The target is a DinB superfamily protein from Actinomycetota.

Target sequence: MLQRYLTEERRNLLSRLDGLSERDVRWPGTPTGTNLLGLVKHVASIELGYLGDVFDRPSGIPLPWLDDDAEPDADLWATAEESRDDVLALHHAAAAHADATIDALDLDAPGVVPWWAPERRQVTLQQVLVHVVAETAHHAGHADVLRELLDGRAGDDRGNLTARSPAEWAAHRRRLEAVAEAVAPS

Starting binder sequence: NKPLRDLVVYANDRGVPTAEFAREARALARAIGATEEDLQKAISWFRVAQWMVRKGYGPNGQR

Every structure and every effect on binding described here comes from computation, not from experiment.

The binder bearing N12D/R47N is predicted to hold the target less well than the starting design, which remains the parent sequence. In the binder's first helix, N12 hydrogen-bonds to the backbone of target P114, a bond that aspartate does not keep. In its third helix, R47 bonds to the backbone of target L63, lies against L66 and forms a salt bridge with D67; the shorter, neutral asparagine only grazes L66. Either loss could account for the decline.

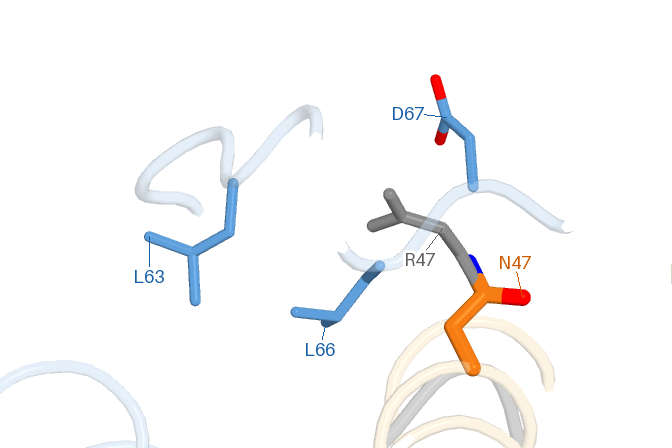
R47N is shown with the old side chain in gray, the new one in orange, and target L63, L66 and D67 in blue. Only one of the repeated predictions is pictured each time, with dashes for its possible hydrogen bonds; a bond that most other predictions lack is treated as absent in the text.

The mutation K41M seems to hurt modelled binding. K41, in the binder's third helix, pairs with target D56 and rests against P58. Methionine touches both residues but has no charge to offer the aspartate, and a backbone hydrogen bond from binder W45 to target D53 also disappears. A long, flexible chain alone is apparently a poor substitute for lysine here.

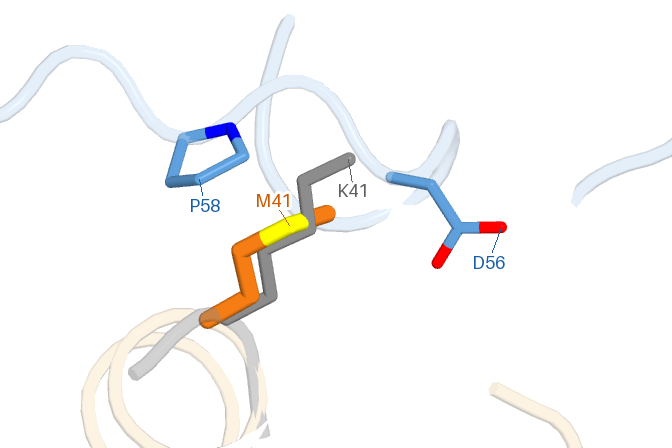
K41M is shown beside target D56 and P58.

One would expect the T18H mutant to bind about as tightly as the parent sequence, which is retained. T18, in the binder's second helix, hydrogen-bonds to target D68 through both backbone and side chain. Histidine keeps the backbone bond and lies against target D67 and D68. This packing may offset the loss of the hydroxyl bond and of the salt bridge between binder R54 and target D68.

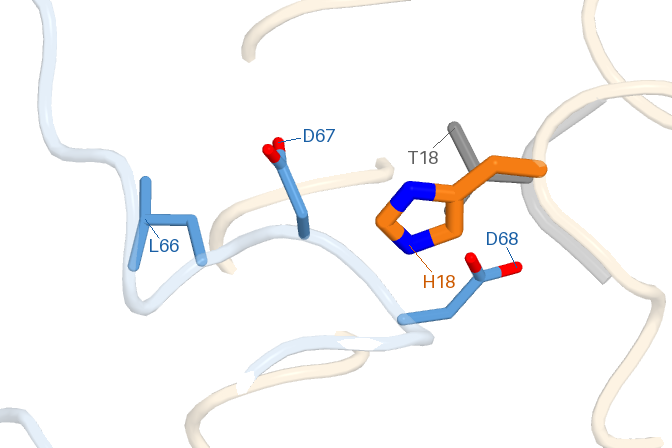
T18H is shown with target L66, D67 and D68.

With R54E, the binder is computed to grip the target less firmly than the parent sequence does. R54, near the end of the third helix, bonds to the backbone of target L66 and D67 and pairs with D68. Glutamate finds no lasting partner, and binder T18 loses its backbone bond to target D68. New bonds form elsewhere, but a negative charge beside two target aspartates probably costs more than they return.

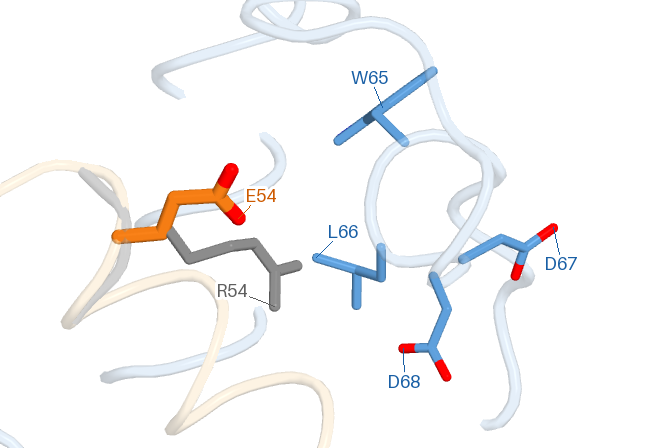
R54E is shown with target W65, L66, D67 and D68.

N12Y/T18L appears to harm predicted binding severely. Tyrosine at binder position 12 lies against target P114 and W115 but gives up the hydrogen bond to the P114 backbone. Leucine at position 18 preserves the backbone bond to target D68 but has no hydroxyl to add. Trading both polar side chains for bulkier, more hydrophobic ones may explain the drop, though their shares cannot be separated.

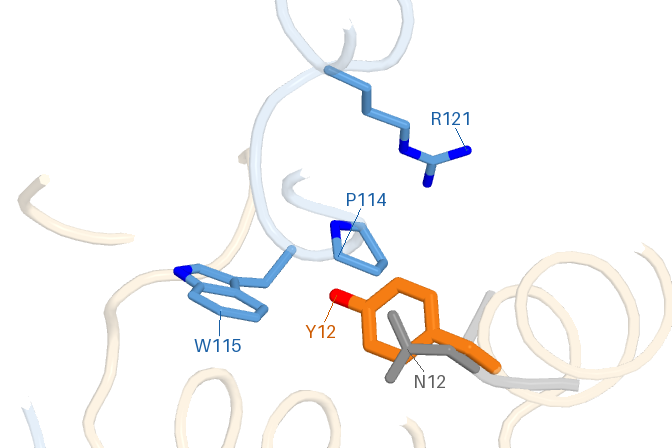
N12Y is shown near target P114, W115 and R121.

The Y10E/Q50R mutant is expected to bind more tightly, and it becomes the parent sequence. Neither position 10 in the first helix nor position 50 in the third makes a persistent target contact, before or after, so direct contacts do not explain the gain. Elsewhere, binder V9 now meets target P114, and binder W51 meets target H42. Arginine might suit the acidic surface around target D68, but neither mutation is tested alone.

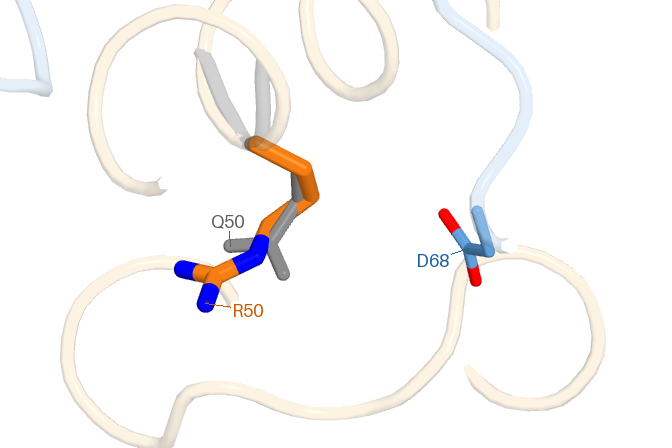
Q50R is shown with target D68.

The binder carrying K41Y is predicted to adhere less well than this new parent sequence. Tyrosine stays against target P58 but loses both of lysine's links to target D56, the salt bridge and a hydrogen bond to its backbone. Binder S44 and V48 also let go of target D53. As with methionine, the likely deficiency is the missing positive charge.

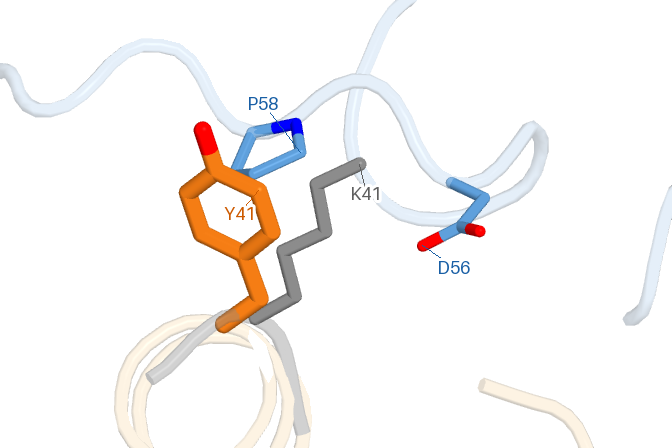
K41Y is shown beside target D56 and P58.

W45Y seems to help computed binding and is carried forward alongside Y10E/Q50R. The tryptophan, in the binder's third helix, lies against target D53, V112 and P114. Tyrosine keeps the packing with D53 and P114 and the backbone bond to D53, and adds a hydrogen bond to the V112 backbone. Binder R5 also engages target D53, V54 and D56. A smaller ring tipped with a hydroxyl appears to match this partly polar site better.

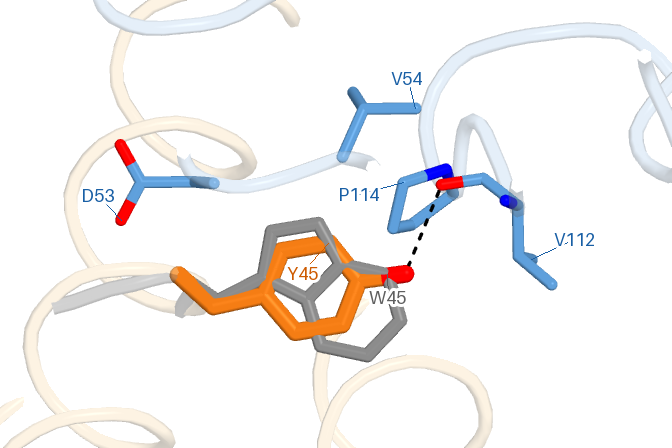
W45Y is shown among target D53, V54, V112 and P114.

One would expect W51K/Q62L to bind far more weakly than the parent sequence. W51, in the binder's third helix, spreads its ring across target H42, S45, I46, W65, L66 and D75. Lysine reaches the backbone of target W65 and P72 with hydrogen bonds, but of the original packing it keeps only L66. Binder Q62, in the terminal loop, merely brushes target H131, and leucine there has no stable contact. The lost ring is the likelier cause, although it is not isolated.

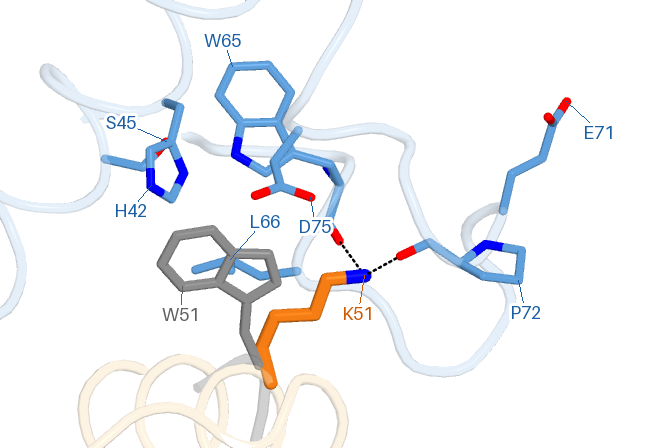
W51K is shown with target H42, S45, W65, L66, E71, P72 and D75.

The binder bearing D13Q/Y57S is modelled as holding the target about as well as the parent sequence, and it is not adopted. In the first helix, glutamine replaces the salt bridge to target R121 with a hydrogen bond and packing. In the terminal loop, serine gives up tyrosine's bond to target H42 and its packing against H42 and I46. Compensation may come from binder R50, which now pairs with target D68, and binder V53, which meets target W115.

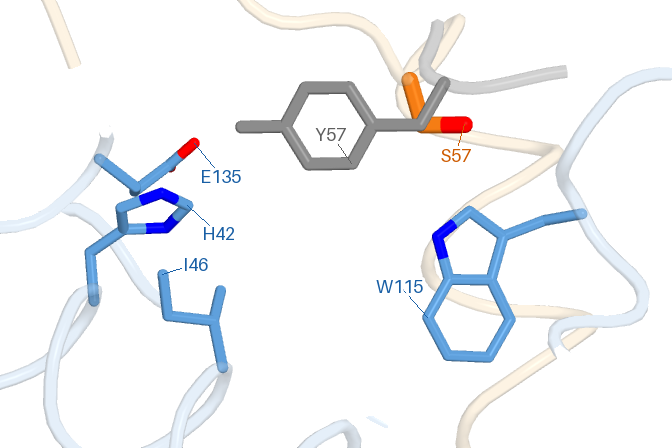
Y57S is shown with target H42, I46, W115 and E135.

R54Q seems to make little difference to predicted binding, so the parent sequence stands. Glutamine loses arginine's links to target L66, D67 and D68, but binder R50 takes up a salt bridge with D68. The contrast with R54E has two plausible sources: glutamine brings no negative charge, and the earlier mutant had no R50 to step in.

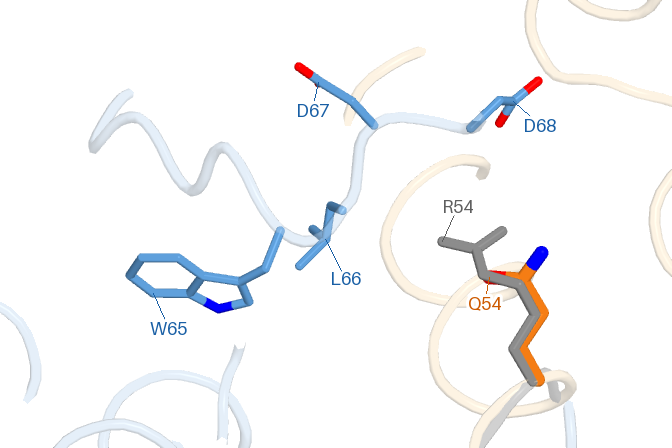
R54Q is shown with target W65, L66, D67 and D68.

The A49G mutant is expected to bind about as tightly as the parent sequence, which keeps its alanine. That residue's methyl group, in the third helix, touches target P114 and W115, whereas glycine scarcely reaches W115. Binder N12 also loses its bond to target P114. New contacts from binder V53 to target W115 and from binder R50 to target D68 may make up the difference.

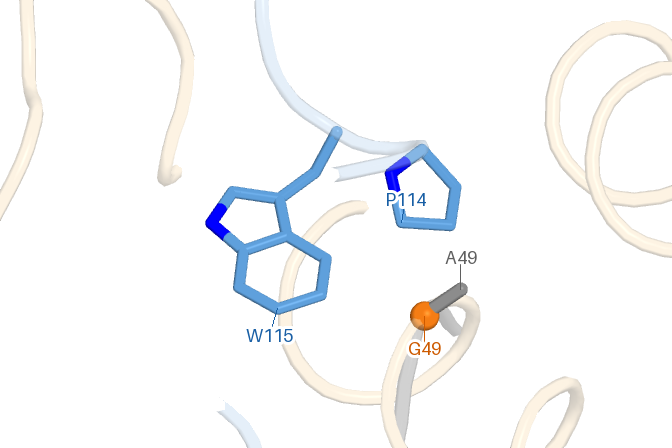
A49G is shown beside target P114 and W115.

With P17S/Y45L, the binder is predicted to hold on about as well as the parent sequence, and neither mutation is kept. Binder position 17, in a loop, only skims target D68 as either residue. Leucine at position 45 loses tyrosine's hydrogen bonds but still lies against target D53 and P114, while binder V8 gains contact with target P114 and binder R63 pairs with target E135. The tyrosine's bonds thus seem replaceable, at least in this combination.

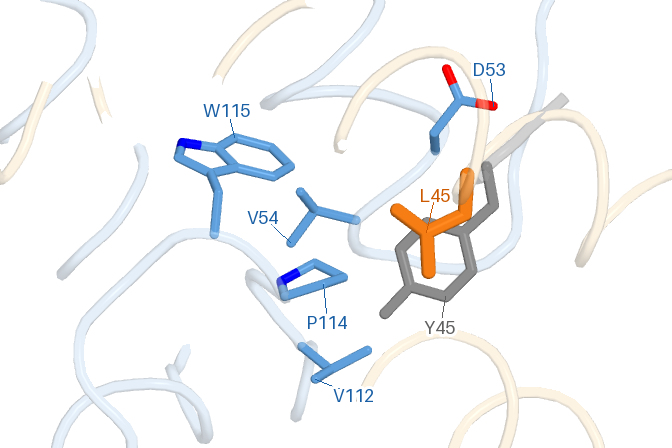
Y45L is shown among target D53, V54, V112, P114 and W115.

R54A appears to leave computed binding about the same, and the parent sequence is unchanged. Alanine is too short to reach target L66, D67 or D68, and binder R50 again pairs with D68. Together with R54Q, this suggests that a neutral residue is acceptable at position 54 when another arginine can serve the acidic loop.

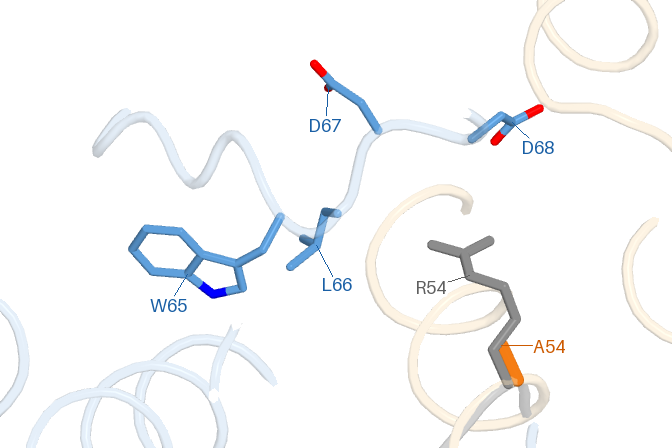
R54A is shown with target W65, L66, D67 and D68.

One would expect the N12H/W51V mutant to bind much more weakly than the parent sequence. Histidine preserves the hydrogen bond to the backbone of target P114 and adds packing against P114 and W115. Valine retains only target L66 from the broad patch covered by tryptophan. As in W51K/Q62L, binder K41 also loses its bonds to target D56. The resemblance suggests that W51 helps seat the whole third helix, though a cost from histidine cannot be excluded.

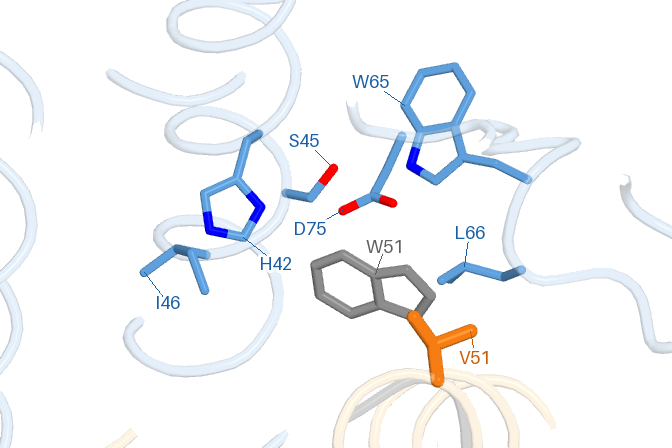
W51V is shown with target H42, S45, I46, W65, L66 and D75.

The binder carrying R5Y is predicted to cling less well than the parent sequence. R5, in the first helix, hydrogen-bonds to the backbone of target D53 and V54 and forms a salt bridge with D56. Tyrosine touches and hydrogen-bonds to D56 but supplies neither the charge nor the bonds to the backbone, and binder K41 loses its bond to the target D56 backbone. Arginine probably suits the site because it combines a positive charge with several hydrogen-bond donors.

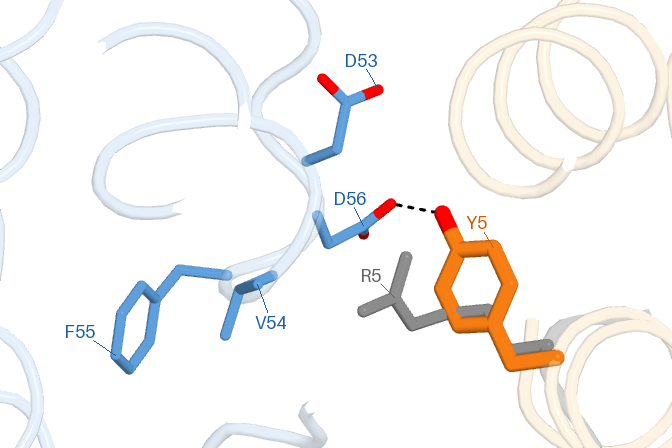
R5Y is shown with target D53, V54, F55 and D56.

K41L/P59R seems to hurt modelled binding greatly. Leucine keeps contact with target P58 but abandons D56, and binder S44 and Y45 lose their hydrogen bonds to target D53. In the terminal loop, binder P59 shares a backbone-to-backbone hydrogen bond with target A117, whereas arginine makes no lasting contact. The result fits the other uncharged replacements of K41, and the loop mutation may add to the damage.

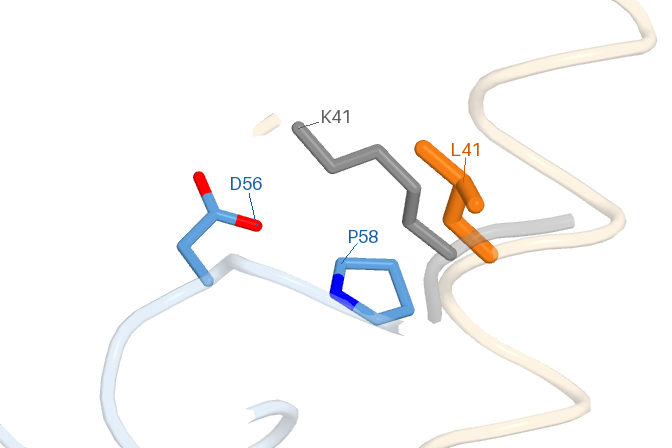
K41L is shown beside target D56 and P58.

The best design overall is Y10E/W45Y/Q50R, which is predicted to bind far better than the starting design and has a confidently modelled interface.

Its sequence is: NKPLRDLVVEANDRGVPTAEFAREARALARAIGATEEDLQKAISYFRVARWMVRKGYGPNGQR

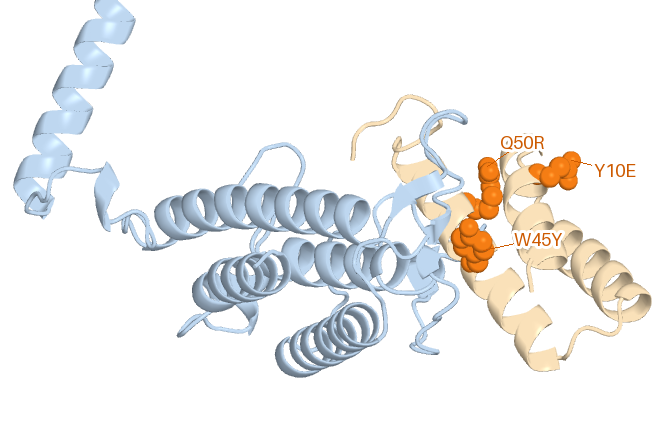
The whole final complex is shown with the target in pale blue, the binder in pale orange, and the side chains changed by Y10E/W45Y/Q50R as orange spheres.

The predictions favor a binder whose third helix lays hydrophobic side chains on the target and flanks them with positive charges. At the center, binder position 51 appears to need a broad aromatic ring to cover the patch around target I46, W65 and L66. Binder V48 and M52 extend this packing toward target W115, although neither is varied. At binder position 45, tyrosine is preferred to tryptophan, and leucine is tolerated alongside P17S.

Around this center, the predictions favor lysine at binder position 41 and arginine at position 5, both facing target D56. The acidic loop containing target D67 and D68 is served by binder R47 and by an arginine at position 54 or 50, the latter introduced together with Y10E. Small hydrogen-bonding residues at binder positions 12 and 18 are a prudent choice, although histidine is accepted at 18. There is more latitude at binder position 49 and, judging by one double mutant, at 13 and 57. The changes to avoid are removing the charges that face target D56, replacing the binder's W51 ring with a slender or small side chain, placing an acid at position 54, and making positions 12 and 18 bulky and hydrophobic together.